# An antibody Fv against the B12-binding domain of methionine synthase

The surface covered by this Fv lay on the B12-binding N-terminal domain of human methionine synthase. It was mostly helical, with aromatic and aliphatic side chains set among charged ones. All structures and binding effects described here were predicted, not measured.

Target sequence: QTDEWRNGPVEERLEYALVKGIEKHIIEDTEEARLNQKKYPRPLNIIEGPLMNGMKIVGDLFGAGKMFLPQVIKSARVMKKAVGHLIPFMEKEREETR

Starting Fv: VH: EVQLVESGGGLVKPGGSLRLSCAASGFTFSQYSMHWVRQTPEKRLEWVATINRDGSKKYFPDSVKGRFTISRDNAKNSLYLQMNSLRAEDTAVYYCARARFPLFSPIGSIMDVWGQGTTVTVSS VL: DIVMTQTPLSLSVTPGQPASISCKSSQRLVDSEGIDELNWYLQKPGQSPQLLIYYAVIRFSGVPDRFSGSGSGTDFTLKISRVEAEDVGVYYCMQGLELPYTFGGGTKVEIK

This is the structural model for those sequences.
Amino acid sequence: QTDEWRNGPVEERLEYALVKGIEKHIIEDTEEARLNQKKYPRPLNIIEGPLMNGMKIVGDLFGAGKMFLPQVIKSARVMKKAVGHLIPFMEKEREETR
Amino acid sequence: EVQLVESGGGLVKPGGSLRLSCAASGFTFSQYSMHWVRQTPEKRLEWVATINRDGSKKYFPDSVKGRFTISRDNAKNSLYLQMNSLRAEDTAVYYCARARFPLFSPIGSIMDVWGQGTTVTVSS
Amino acid sequence: DIVMTQTPLSLSVTPGQPASISCKSSQRLVDSEGIDELNWYLQKPGQSPQLLIYYAVIRFSGVPDRFSGSGSGTDFTLKISRVEAEDVGVYYCMQGLELPYTFGGGTKVEIK
């Protein structure tokens, strides 16, 4: 069976990966979002947008007792990996605005 | 700037046919499943049809199955509802809605963008 | 088909006071992952429906935090902690567990 979620928009793929704790595609999907400079002109826009949306979903599920700590930890690792990919580009942006 | 705009509603006699259109803009239409939902004069909401991203899967409730057909043209960012053999109980405001990809279920029931609706009246 | 029953049918609320709307399903809405497939929509006067809450408990982006969803199984609740004038309209629950998707009959919220 195909991974149907891979066929959706990058924002929803990022949210899905964060909620499900899937690291496999997180760097390539984060880079896809970064290359859409019309929608995400700054790397921070991706963090404050789709990545934070995914973590908010995790937080809501955890707070309601519908998700438990082991899964939250997996989600946090996926978030860390996505942000880690963006850090070099944020550093370049900072230097260009100096 | 995400928008869905329905058109094609009107007055039609029982047994007649009508084709509704939904024009999408501000998002990548081909990446989303789409729904039609209608609101009766009594203000009840009824799900009417679903089509997946590439149009290969289509779903209907028994009340319209065999009479309604859903289709999409991803090149034109357009969704369609063909309504045949119309009945008085089909009188409603028809909305198109965009489905969010499901996190936990096999079919996306979460409708995060709705159009403004188009009115269909089936009356003698 | 899963029958969705909302109570009350209408609710008249003094501004700033809480409101609570019940939605009951004829069968359990929990999916195989333990998640309740229950959504809440608001239809403001003259507008199309808008998403408020999904999976019973997740507040949709941009929805004020005075809105909260709770419940599980067959019994679900939407709460508005302090009703404002812009919250007037008809609230609908919807089950997304099985086709055909079905909505509750609606709860009209008014300001008195």

Numbering runs sequentially along each chain, without an antibody scheme. Binder residues carry VH or VL, and the others belong to the target.

At the start, CDR-H3 laid VH F101 against target E4, W5 and Y16, VH L103 against Y16, V19 and I57, and VH F104 against K20 and L61. CDR-L2 lay along the stretch from K56 to A64. Salt bridges joined VH R53 to E4, VH R100 to E15, VL E33 to K20 and VL D36 to K66. Each candidate was built on the best design so far, the incumbent, and compared with it.

## CDR-H3 and positions outside the footprint

Predicted binding after VH P102N was far weaker. This CDR-H3 proline had only grazed target Y16, and the asparagine held no contact. Although VH F101 gained E12 and VH P106 reached Q1, VH F101 left E4, and VH L103 lost both I57 and its backbone hydrogen bond to K20. The proline probably helped shape the loop, and it stayed.

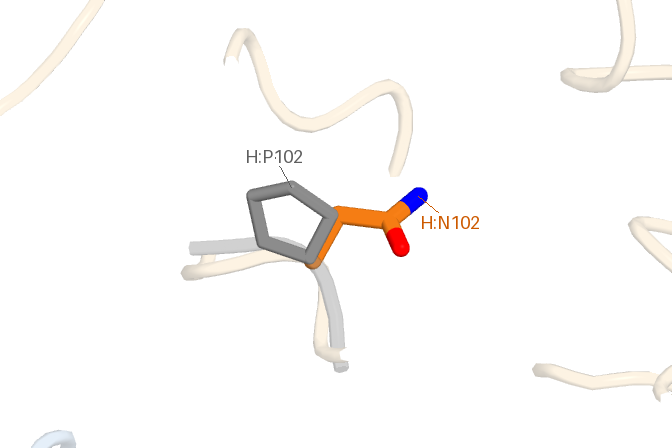
VH P102N, with the old side chain gray and the new one orange; target residues, blue in close-ups, are too distant to appear here. The close-ups each come from a single predicted structure, whose polar contacts are dashed; the text follows the consensus of the predictions, so the two can differ.

Modelled binding after VH S33T/VL Y101F was better than the incumbent's, and both edits were carried forward. Neither position, in CDR-H1 and CDR-L3 respectively, touched the target steadily before or after, but VH R53 gained a hydrogen bond to the E4 backbone. The benefit was presumably indirect and could not be assigned to either edit.

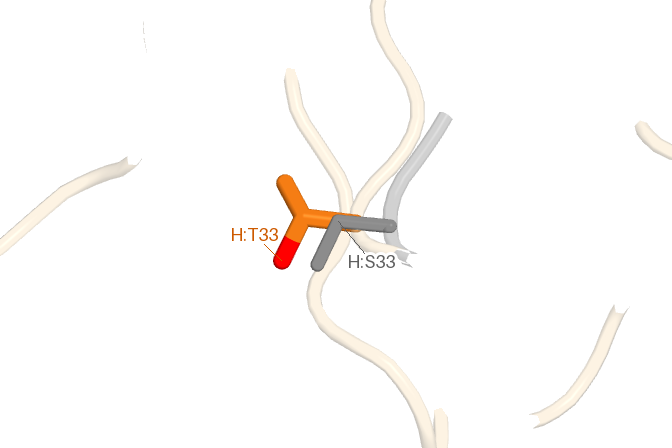
VH S33T, with no target residue near enough to draw.

With VH I107Y, the Fv was predicted to bind about as well as before. Neither side chain at this CDR-H3 position engaged the target, so the ring apparently had nothing to add. The incumbent stood.

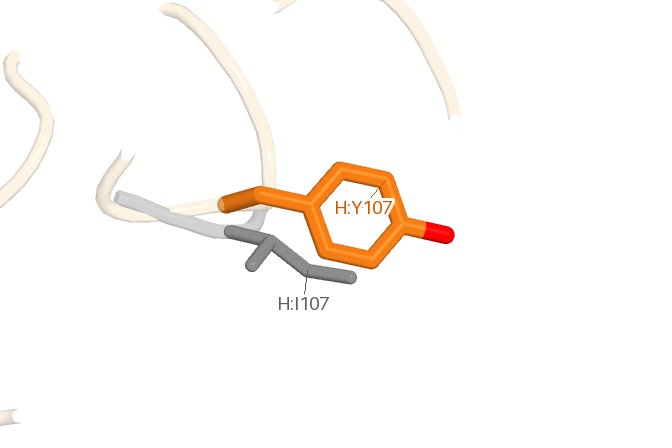
VH I107Y, with no target residue in drawing range.

## The CDR1 and CDR2 loops

Next to the incumbent, VH R53H/VL V57Y was predicted to bind equally well, and it was not kept. In CDR-H2, histidine stayed against target N7 but gave up the salt bridge and hydrogen bond to E4. In CDR-L2, tyrosine retained A64 and reached K66. VH K57 took over the bridge to E4, while VH F101 and VH S105 picked up Q1, so gains may have offset losses.

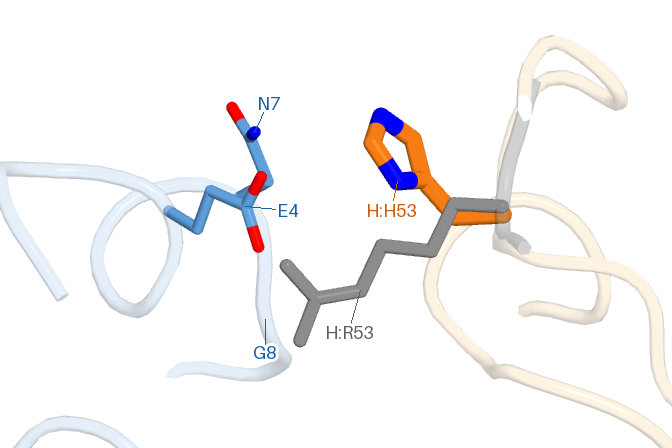
VH R53H beside target E4, N7 and G8.

VH Q31W/F104L greatly weakened predicted binding and was dropped. The CDR-H1 glutamine had rested on the target's G8–P9 loop, and the phenylalanine on V19, K20 and L61. The candidate could not be placed reliably, leaving its contacts unknown. Crowding by tryptophan and lost hydrophobic coverage with leucine were both plausible causes.

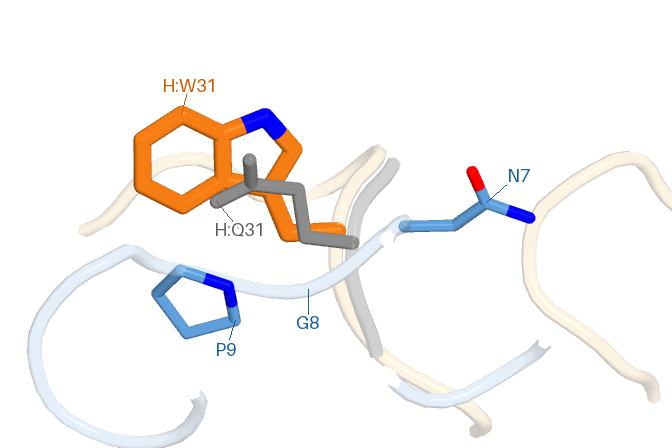
VH Q31W with target N7, G8 and P9.

Computed affinity after VH R53N/VL I58R stood far below the incumbent's, and the pair was discarded. No dependable binding geometry emerged. Asparagine could not reproduce the salt bridge to target E4, while the CDR-L2 arginine put a charge where isoleucine had met the nonpolar I57 and L61. This candidate alone could not separate the two effects.

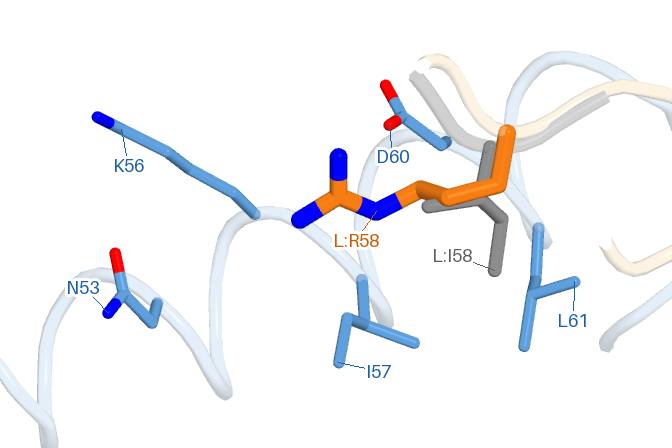
VL I58R with target N53, K56, I57, D60 and L61.

Predicted binding after VH Q31S/VL E33D was about the same, so the incumbent remained. Serine kept target G8 but lost P9, and the shorter CDR-L1 acid still paired with K20. VH Y32 gained packing and a hydrogen bond with E12, while VH F104 left V19. Both sites seemed to tolerate a shorter side chain of similar character.

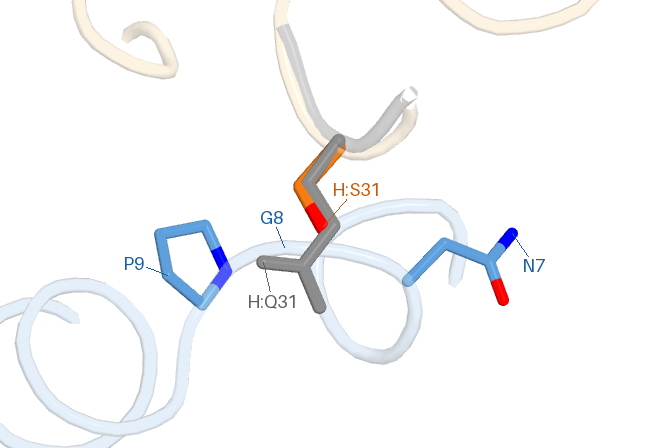
VH Q31S beside target N7, G8 and P9.

Modelled binding after VH R53N/VL D31N was on par with the incumbent's, and neither edit was retained. VH N53 lost target E4 and merely brushed N7, while the CDR-L1 position had no stable contact either way. New hydrogen bonds, from VH Y32 to E12 and through backbone between VL R59 and D60, may have compensated. Tolerance of VH R53N here made VL I58R the likelier cause of the earlier large loss.

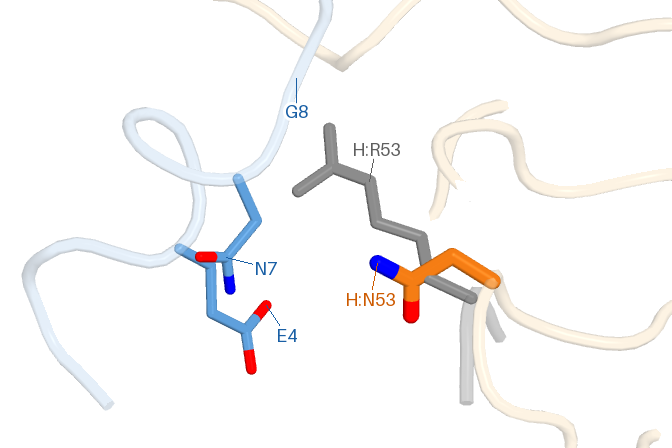
VH R53N beside target E4, N7 and G8.

## CDR-H3 along the E12–K20 helix

With VH P102G/D112N, the Fv ended up binding better in the prediction, and this became the incumbent. Glycine grazed target Y16 as proline had, and VH L103 lost V19. VH D112 had sat close to target E12, acid beside acid, whereas the neutral asparagine made no lasting contact. Relief of that repulsion was the likely explanation, although the edits came together.

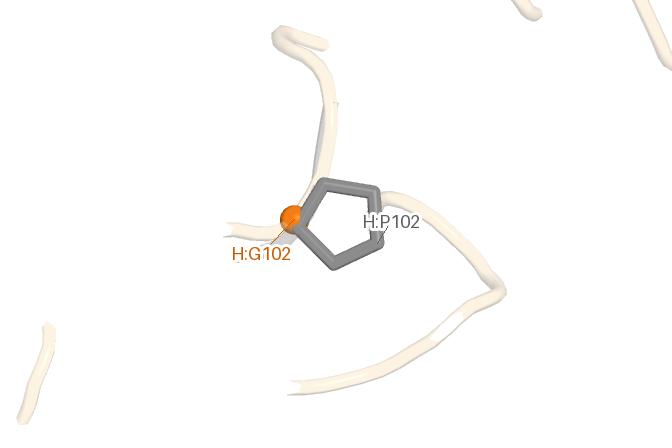
VH P102G, with no target residue close enough to show.

Against the incumbent, VH F101L/I107Y was expected to bind equally well and was not adopted. Leucine kept target W5, Y16 and the backbone hydrogen bond to E12, and its packing shifted from E4 to E12. The tyrosine stayed off the target, and VL I58 lost a contact with D60. An aromatic ring seemed dispensable at VH 101.

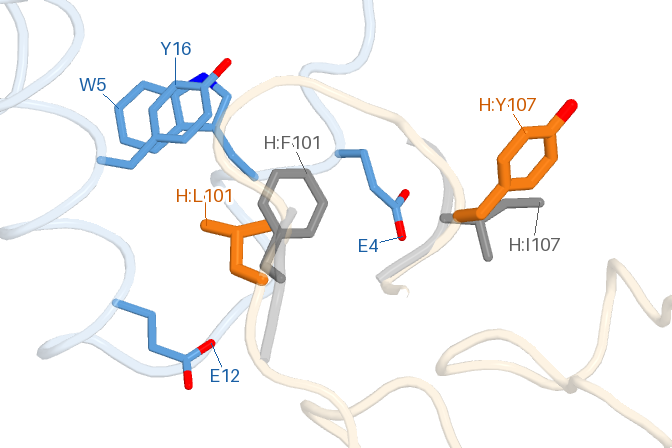
VH F101L/I107Y with target E4, W5, E12 and Y16.

VH R100Y/VL I58M sharply weakened computed binding and was rejected. The arginine had lain against target E12 and bridged to E15, and the isoleucine had covered I57, D60 and L61. The new complex was too uncertain to read. Removing a positive charge from an acidic patch, replacing a branched side chain with a flexible one, or both could have been responsible.

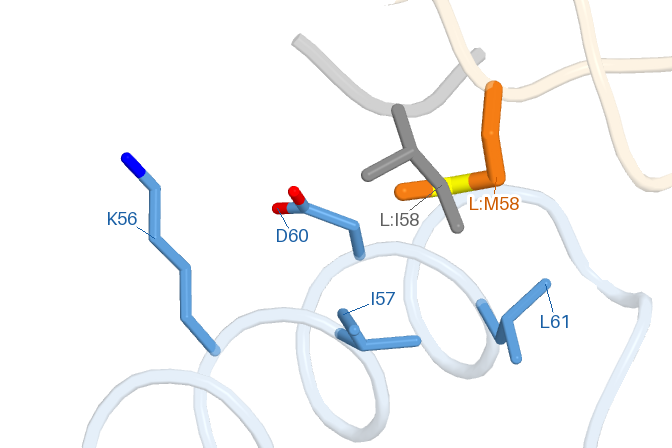
VL I58M with target K56, I57, D60 and L61.

Predicted affinity after VH R53Y/L103V fell far below that of the incumbent, which stayed. The arginine had engaged target E4 and N7, and the leucine Y16, I57 and K20, but their replacements could not be positioned with confidence. Since other candidates had tolerated losing VH R53, valine's shorter reach was a reasonable suspect, though a bulky tyrosine could also have interfered.

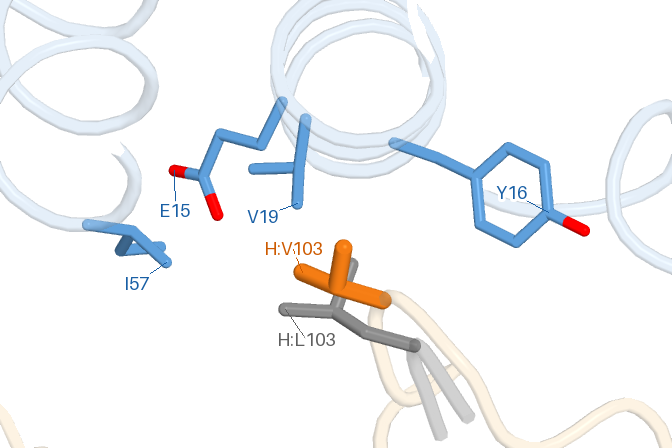
VH L103V with target E15, Y16, V19 and I57.

Modelled binding after the reversion VH G102P was stronger, and it was carried forward. Proline still only skimmed target Y16, while VH Q31 gained a hydrogen bond to the G8 backbone. Its advantage over both glycine and asparagine fitted a role in restraining the loop. The Fv now differed from the VH S33T/VL Y101F incumbent only by VH D112N, which isolated that edit as favorable.

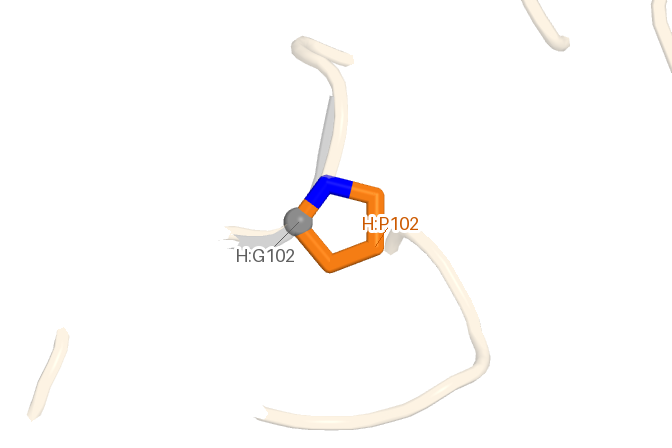
VH G102P, with no target residue near enough to appear.

Computed binding after VH F101E was slightly worse than the incumbent's, so it was not kept. Glutamate retained target W5 and the backbone hydrogen bond to E12, and now lay against E12, but it lost E4 and Y16. VH R53 also lost its hydrogen bond to the E4 backbone. An acid probably suited this aromatic, acid-flanked site less well than a hydrophobic residue did.

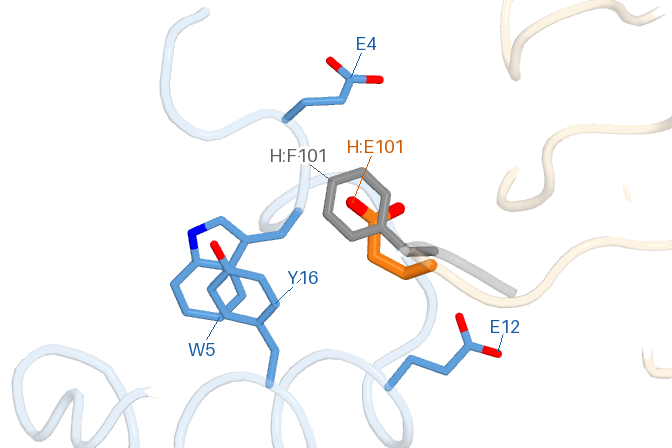
VH F101E among target E4, W5, E12 and Y16.

As for VH F101L/I107Y, now tried with the proline restored, the Fv was again predicted to bind about as well as before. Leucine again traded packing on target E4 for E12, and tyrosine found no partner. VL E33 gained a hydrogen bond to Q1 as VH Q31 lost its bond to G8, apparently an even exchange. The incumbent was unchanged.

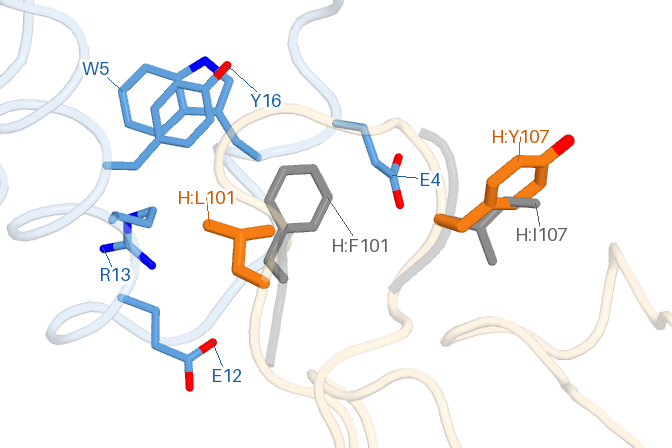
VH F101L/I107Y with target E4, W5, E12, R13 and Y16.

## CDR-L2 and the adjoining framework

Next to the incumbent, VL Y54H/R59W was predicted to bind far worse and was set aside. The framework tyrosine had lightly touched target I57. The arginine had made a backbone hydrogen bond to K56, despite their like charges. With no trustworthy model of the new complex, the cause remained open, but any relief of repulsion was evidently outweighed.

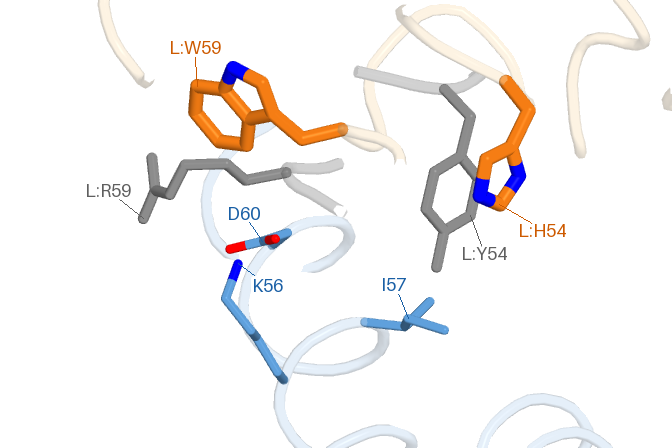
VL Y54H/R59W with target K56, I57 and D60.

## The hydrophobic patch around Y16

VH F101L alone slightly strengthened predicted binding and gave the new incumbent. Leucine sat against target W5, E12 and Y16 and kept the backbone hydrogen bond to E12, giving up E4. VH Q31 and VH R53 lost their hydrogen bonds to the target backbone. The contacts did not clearly explain the gain, and the level results alongside VH I107Y also suggested that leucine's advantage was small.

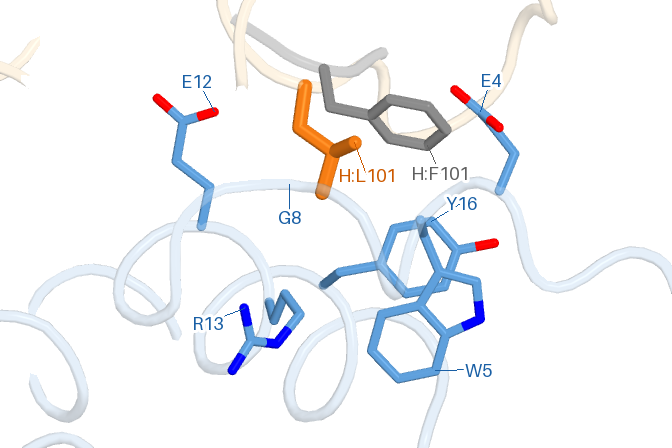
VH F101L among target E4, W5, G8, E12, R13 and Y16.

Expected affinity after VH L103F stood slightly below the incumbent's, and leucine stayed. Phenylalanine preserved the contacts with target Y16, I57 and K20 and added E15 and V19. VH R100 gained packing on E12, and VL R59 no longer had its charge near K56. These apparent gains did not account for the result; perhaps the larger ring fitted with some strain.

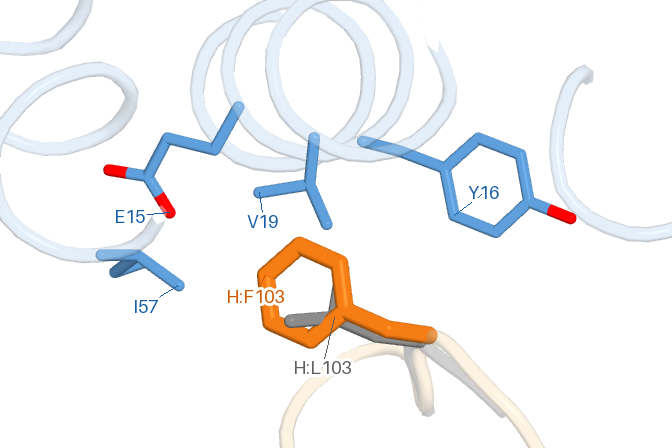
VH L103F among target E15, Y16, V19 and I57.

## The whole interface

The best design carried VH S33T/F101L/D112N and VL Y101F. It was predicted to bind far better than the starting Fv, with a confidently modelled interface.

Final Fv: VH: EVQLVESGGGLVKPGGSLRLSCAASGFTFSQYTMHWVRQTPEKRLEWVATINRDGSKKYFPDSVKGRFTISRDNAKNSLYLQMNSLRAEDTAVYYCARARLPLFSPIGSIMNVWGQGTTVTVSS VL: DIVMTQTPLSLSVTPGQPASISCKSSQRLVDSEGIDELNWYLQKPGQSPQLLIYYAVIRFSGVPDRFSGSGSGTDFTLKISRVEAEDVGVYYCMQGLELPFTFGGGTKVEIK

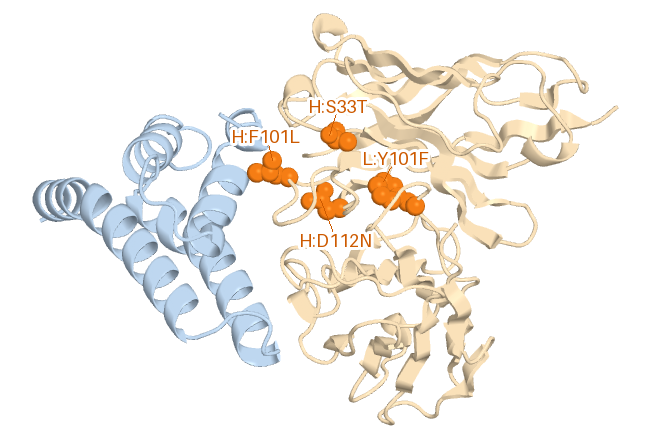
The final complex, with the target pale blue, the Fv pale orange and side chains that differ from the start as orange spheres.

The predictions favored a hydrophobic CDR-H3 over target W5, Y16, I57 and L61. Leucine was narrowly preferred to phenylalanine at both VH 101 and VH 103, with proline between them. Near the acidic E12, they favored neutral asparagine over aspartate at VH 112 and mildly disfavored glutamate at VH 101. Outside the footprint, VH T33 and VL F101 helped as a pair.

They also favored keeping aromatic VH F104 on K20 and L61, positive VH R100 opposite E15, branched VL I58 on I57 and L61, and VL Y54 and VL R59 along the same helix, although the evidence for these came only from paired edits. Acids at VL 33 and VL 36 matched K20 and K66.

VH 31 and VH 53 accepted smaller polar residues in the combinations tried, whereas candidates with VH W31 or VH Y53 fared badly. The predictions argued against those combinations, against asparagine at VH 102, and probably against a charge at VL 58 or a shorter side chain at VH 103.